Q: The target is acyl carrier protein from Listeria: MDNLKGQQVFLTLKEFIVDIIGEDVAEFIEIAPSSRFVQDLEMDSIQIVVFAEKVKKEYDMSTKFVGWISKKSMRKIMNMTVGDVVEFIVHKQ

The starting binder is a nanobody, numbered sequentially along its chain rather than by an antibody scheme: QVQLQESGGGLVQPGGSLRLSCAASGSTSGISPMGWYRQDPGKGRELVALITTTWLKLYAGSVKGRFTISRDNAKNTVYLEMSSLKPEDTAVYYCNAVDIRKGGPYRQFWGQGTQVTVSS

Computed backbone of the complex, before any changes:
Amino acid sequence: MDNLKGQQVFLTLKEFIVDIIGEDVAEFIEIAPSSRFVQDLEMDSIQIVVFAEKVKKEYDMSTKFVGWISKKSMRKIMNMTVGDVVEFIVHKQ
Amino acid sequence: QVQLQESGGGLVQPGGSLRLSCAASGSTSGISPMGWYRQDPGKGRELVALITTTWLKLYAGSVKGRFTISRDNAKNTVYLEMSSLKPEDTAVYYCNAVDIRKGGPYRQFWGQGTQVTVSS
């Protein structure tokens, strides 16, 4: 039970991702903490912005989430995983 | 459906400024991200900037720090303030609006495009 909050956050983020990419696409790919938004989930810029807005709304992360992402290099953004966002949410809360 | 009316393009010298506007009308209740793409002749459209109804913003790296996107939700209108313009910013700029549907692909709407030319 050491990371129960992280498990709950992950399930919420997975639900957002399924909502965004569609259930039919979600059946053919794994959505896990290690999944990379761009390289594994193949999300484009619009889908990533929609995801960020869902996170912001759910966890009341006004400018903090966007500020955190804007500090990252292009290489780090291309490799960002669902788990990275889970850890950010848990650490900030 | 959704209609997008663009304005504000034109000819400007390097270092100059322009302000683009795009007003959305029609069935706009599902529209969230709006913004701007641009296109060079013979190439695909590239993202310039997007903004959501909650003012979450995304910029292309090539314009970050020089362009500012803003939004008036009551008017369903987005603005792009372009400063420190360079010849490589020359393009047709297209307004984009995105209809977000739960559990499926989003739908995009496009304006007719407005020419921005940065030249001495």

A: All the structures and binding effects discussed here come from prediction, not measurement.

Q: What happens with I100L and Y106F, both in the binder's CDR3?

A: Predicted affinity is about the same, so the starting design remains the parent, the best design so far. Leu100 rests against target Val50 just as isoleucine does. Without its hydroxyl, the ring at 106 leaves the target's polar Gln47 for hydrophobic Ile20, Ile46 and Val50. Binder Leu50 also picks up target Ser45, and framework Lys64 hydrogen-bonds to the backbone of target Ser70, yet these contacts bring no net benefit.

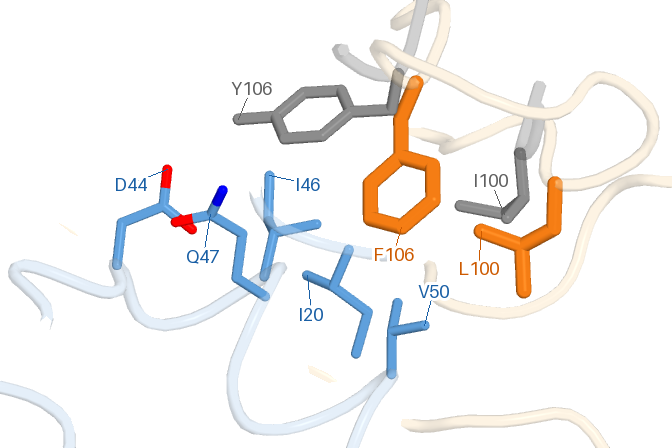
I100L and Y106F, with old side chains gray, new ones orange, and target Ile20, Asp44, Ile46, Gln47 and Val50 blue. The close-ups each come from a single predicted structure, whose polar contacts are dashed; the description keeps to bonds found in a majority of the models.

Q: What about P33T in CDR1 with L56N in CDR2?

A: This design scores below the parent and is dropped. In the parent, Pro33 grazes target Val50 and Leu56 lies against target Val66. The variant cannot be placed reliably, so its contacts are unknown. Losing proline's rigidity or putting a polar amide beside valine could each be responsible.

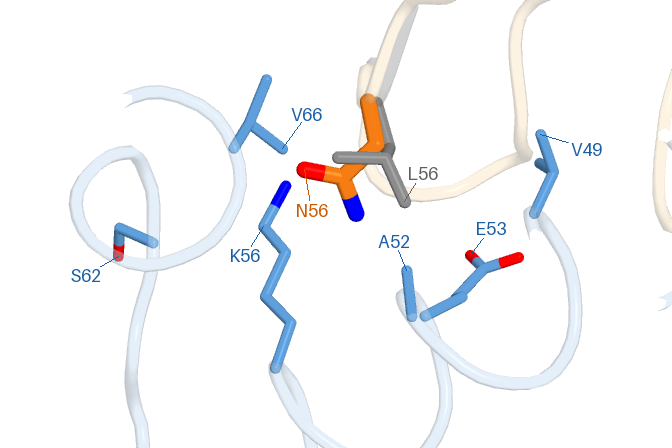
L56N, overlaid on the parent's pose, near target Ala52, Lys56 and Val66.

Q: And Q108V, in CDR3?

A: Predicted affinity hardly moves, and the parent stays. Gln108 leans on target Ile46. Valine could plausibly offer similar nonpolar contact, but the variant's binding geometry is too uncertain to tell.

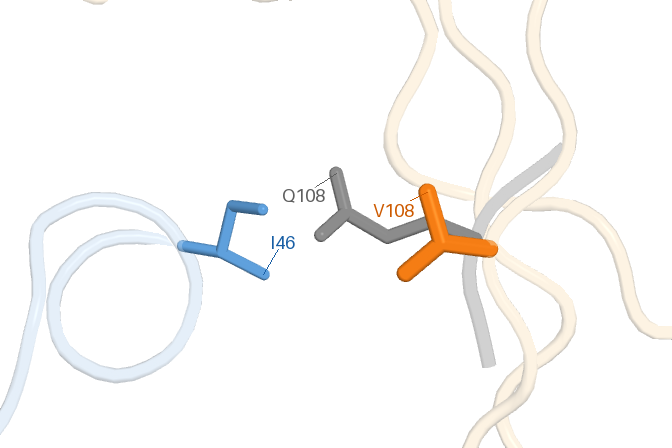
Q108V, overlaid on the parent's pose, beside target Ile46.

Q: How do the CDR3 mutations N96R and G103E fare?

A: They are expected to reduce affinity, and neither is kept. Asn96 only skims target Ile46, as Gly103 does target Asp19. No dependable pose emerges for the variant, though a bulky charge near isoleucine and an acid near aspartate both look like poor matches.

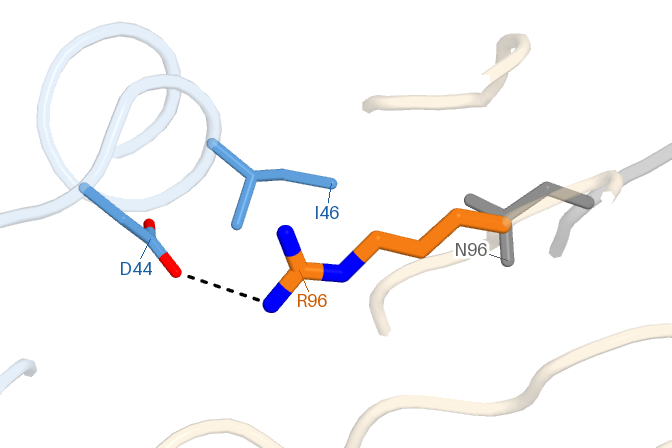
N96R with target Asp44 and Ile46.

Q: What does S32D do in CDR1?

A: Predicted affinity rises, and this becomes the parent. The local contacts do not explain why: Ser32 hydrogen-bonds to target Glu53, whereas Asp32 puts a like charge beside it. Elsewhere, binder Thr54 settles against that glutamate and binder Lys64 bonds to the backbone of target Ser70, so the benefit may be indirect.

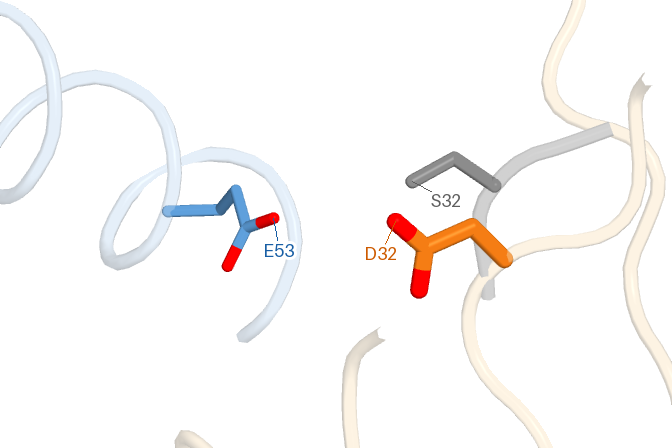
S32D beside target Glu53.

Q: With Asp32 in place, what about L50F in CDR2?

A: It scores below the parent, so leucine stays. Leu50 fits against target Ser45, Ile46 and Val49 on a helix. The variant has no trustworthy placement, but a broad, rigid ring may be too much for that space.

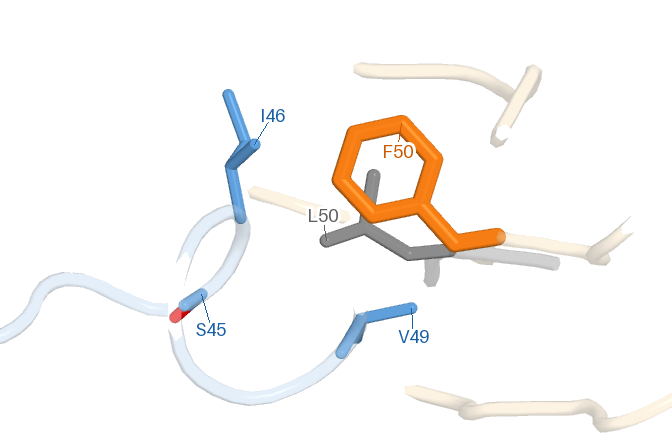
L50F with target Ser45, Ile46 and Val49.

Q: And L50M at the same position?

A: It scores level with the parent and is not adopted. Met50 keeps the contacts with target Ile46 and Val49 while losing Ser45. A flexible hydrophobic chain of roughly leucine's size seems an adequate substitute.

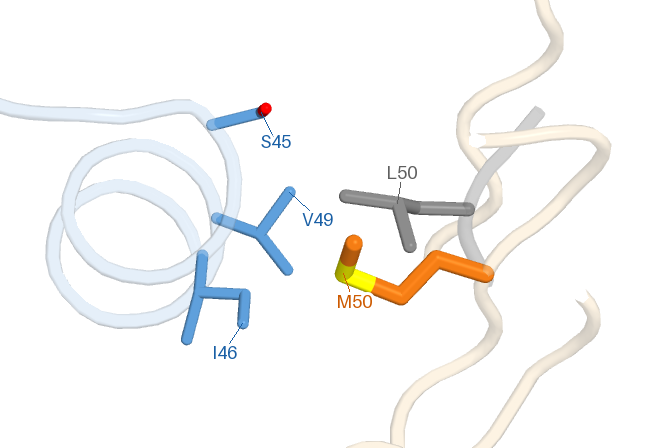
L50M beside target Ser45, Ile46 and Val49.

Q: What comes of W55G and L56V, neighbours in CDR2?

A: The pair is expected to enhance affinity, and both carry forward. Trp55 merely brushes target Lys56, so its large ring appears dispensable; Gly55 lightly touches target Lys56 and Val66. Binder Leu56 presses on target Ala52, Lys56 and Val66, while the shorter valine only skims these and Glu53. Meanwhile, binder Thr52 gains contact with target Val49, and binder Leu58 with target Ser45. Less bulk may let the loop seat better, though neither mutation can be credited alone.

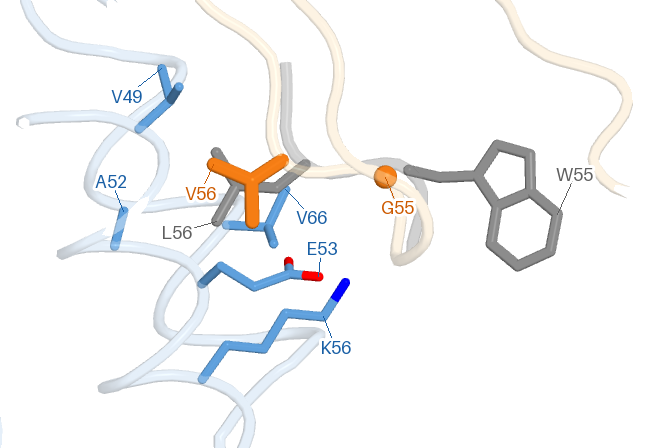
W55G and L56V near target Val49, Ala52, Glu53, Lys56 and Val66.

Q: How about T52S in CDR2 with I100L in CDR3?

A: This design scores above the parent and replaces it. Ser52 keeps threonine's hydrogen bond and packing with target Glu53 but loses contact with target Val49, suggesting that the hydroxyl matters more than the methyl. Leu100 covers target Val50 as isoleucine does. The contacts show no clear source for the gain.

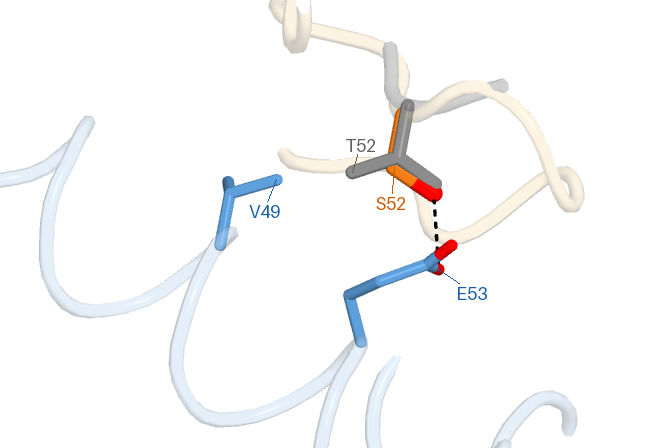
T52S with target Val49 and Glu53.

Q: What follows from L50Q and T53V in CDR2?

A: Predicted affinity falls, and the parent stands. Gln50 hydrogen-bonds to target Ser45 and still meets Ile46, but gives up leucine's contact with target Val49. Val53 has threonine's shape without its hydroxyl, so a hydrogen bond to target Glu53 becomes a faint touch. Either change in polarity could be costly.

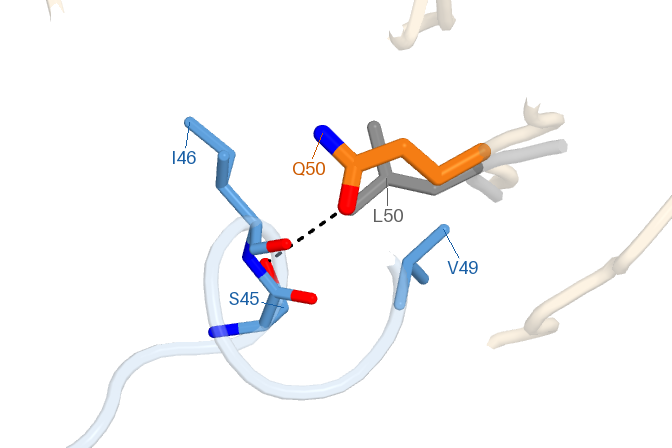
L50Q near target Ser45, Ile46 and Val49.

Q: And L50A in CDR2 together with N96I in CDR3?

A: The design scores far below the parent and is discarded, with no reliable bound arrangement. Alanine is probably too short to cover target Ser45, Ile46 and Val49 as leucine does. Isoleucine also adds a branched chain where Asn96 just reaches target Ile46, and the two effects cannot be separated.

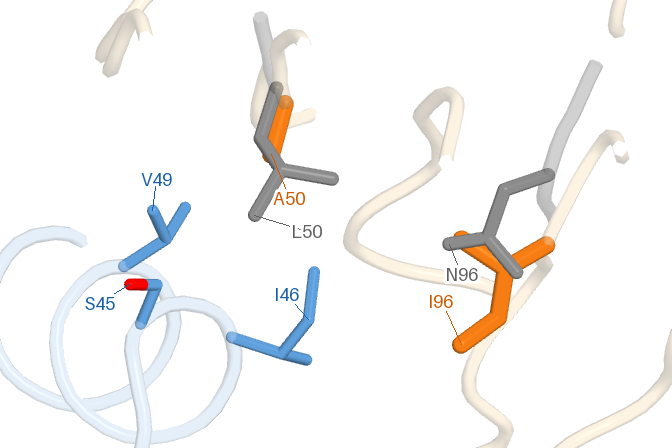
L50A and N96I with target Ser45, Ile46 and Val49.

Q: What does Q108W do in CDR3?

A: It is expected to reduce affinity sharply, so Gln108 stays against target Ile46. The variant's pose is unresolved. Since the smaller valine is tolerated in an earlier parent, tryptophan's bulk is a likelier problem than its hydrophobicity.

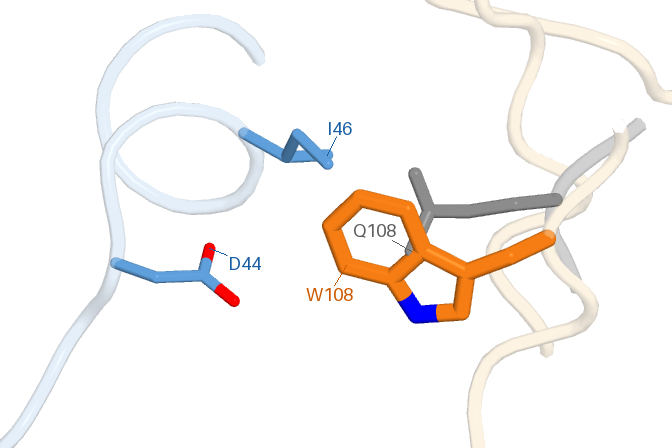
Q108W beside target Asp44 and Ile46.

Q: What about D32F in CDR1 and Y106H in CDR3?

A: Predicted affinity falls steeply, and both are left behind. Phe32 removes the like-charge pairing and lies against target Val50 and Glu53, which looks harmless. In this parent, however, Tyr106 hydrogen-bonds to target Asp44 and nestles against Asp44, Ile46 and Gln47. The shorter histidine loses Asp44 altogether, and a backbone hydrogen bond between binder Gly103 and target Asp19 also disappears. The CDR3 losses are a plausible cause, although Phe32 may contribute.

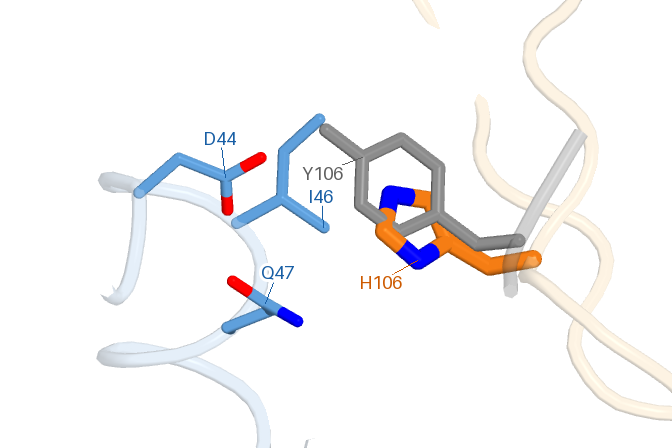
Y106H with target Asp44, Ile46 and Gln47.

Q: How do G104Q and Y106S, both in CDR3, compare with the parent?

A: They score far below it and are not kept. Gly104 lightly touches the target from Asp19 to Gly22, and Tyr106 engages target Asp44, Ile46 and Gln47, but neither replacement holds a stable contact. Binder Gly103 again loses its backbone bond to target Asp19. The loop may depend on tyrosine's reach, glycine's flexibility or both.

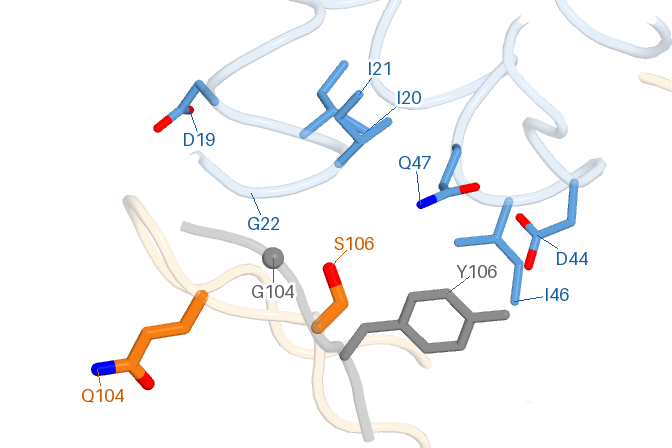
G104Q and Y106S with target Asp19 to Gly22, Asp44, Ile46 and Gln47.

Q: What happens with L50M and T54W in CDR2?

A: A large fall in affinity is predicted, so the parent is retained. Met50 keeps leucine's contacts here. Thr54 lies against target Glu53 and Lys56, hydrogen-bonding to the former and, through its backbone, to the latter. Trp54 touches both, bonds to both through its backbone, and reaches target Lys57, so the contacts alone do not explain the fall. With L50M neutral in an earlier parent, suspicion rests on the bulky ring among charged side chains.

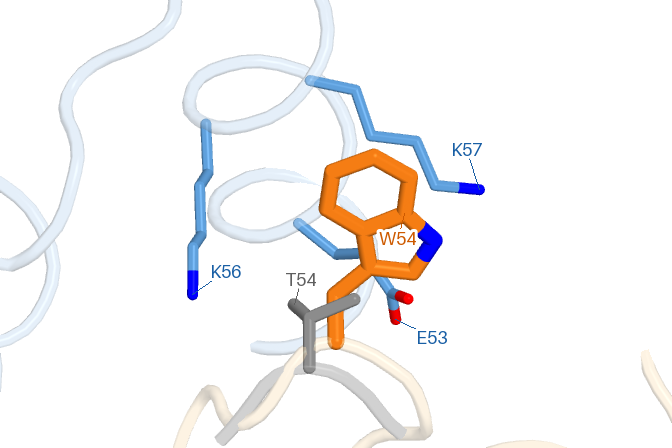
T54W near target Glu53, Lys56 and Lys57.

Q: And T54G on its own?

A: It is expected to enhance affinity and joins the parent. Gly54 gives up threonine's packing and its bond to target Lys56, and holds target Glu53 through a backbone hydrogen bond. Glycine may let the loop turn more comfortably around that glutamate, outweighing the lost contacts.

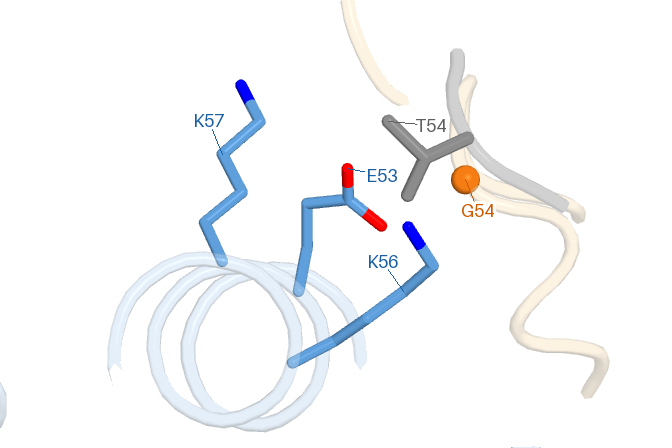
T54G with target Glu53, Lys56 and Lys57.

Q: What does P105G do in CDR3?

A: Predicted affinity rises, and the mutation is kept. Pro105 has no consistent contact with the target, whereas Gly105 forms a backbone-to-backbone hydrogen bond with target Ile20. Glycine has the amide hydrogen and freedom of movement that proline lacks, and either could enable this bond. Binder Lys64 also gains a hydrogen bond to the backbone of target Lys72.

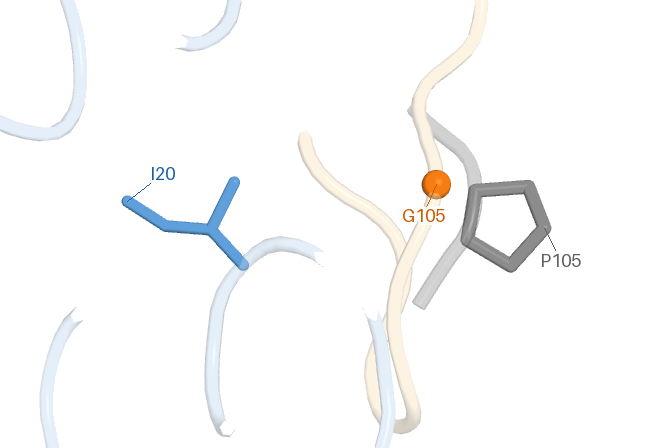
P105G beside target Ile20.

Q: Which design is best overall?

A: The one carrying S32D, T52S, T54G, W55G, L56V, I100L and P105G. Its predicted affinity is far above the starting design's, and its interface is modelled with confidence. Its sequence is: QVQLQESGGGLVQPGGSLRLSCAASGSTSGIDPMGWYRQDPGKGRELVALISTGGVKLYAGSVKGRFTISRDNAKNTVYLEMSSLKPEDTAVYYCNAVDLRKGGGYRQFWGQGTQVTVSS

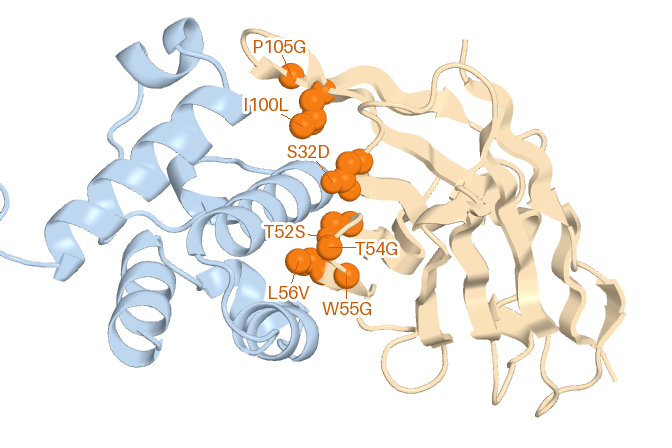
The whole final complex, with the target pale blue, the binder pale orange, and side chains that differ from the start as orange spheres.

Q: What does this target want from a binder?

A: The predictions favor medium-sized hydrophobic side chains over the target helix bearing Ser45, Ile46, Val49 and Val50. Binder Pro33, Leu50, Leu58, Val98 and Leu100 cover it, with Gln108 alongside. Methionine is tolerated at binder position 50 and valine at 108, but phenylalanine at 50 and tryptophan at 108 are disfavored.

Around target Glu53, they favor a compact CDR2 that offers hydrogen bonds from the Ser52 and Thr53 hydroxyls and the Gly54 backbone, followed by small residues at 55 and 56. Binder Asp32 is preferred to serine despite its charge, for reasons the contacts leave unclear.

In CDR3, they favor Gly105 for backbone pairing with target Ile20, and Tyr106 for a ring against target Ile46 and Gln47 with a hydrogen bond to Asp44. Binder Lys57 and Lys64 add hydrogen bonds to the target stretch from Ser70 to Lys72.

Alanine or glutamine at binder position 50, valine at 53, tryptophan at 54, and histidine or serine at 106 also look worth avoiding, though each of those predictions comes from a paired mutation.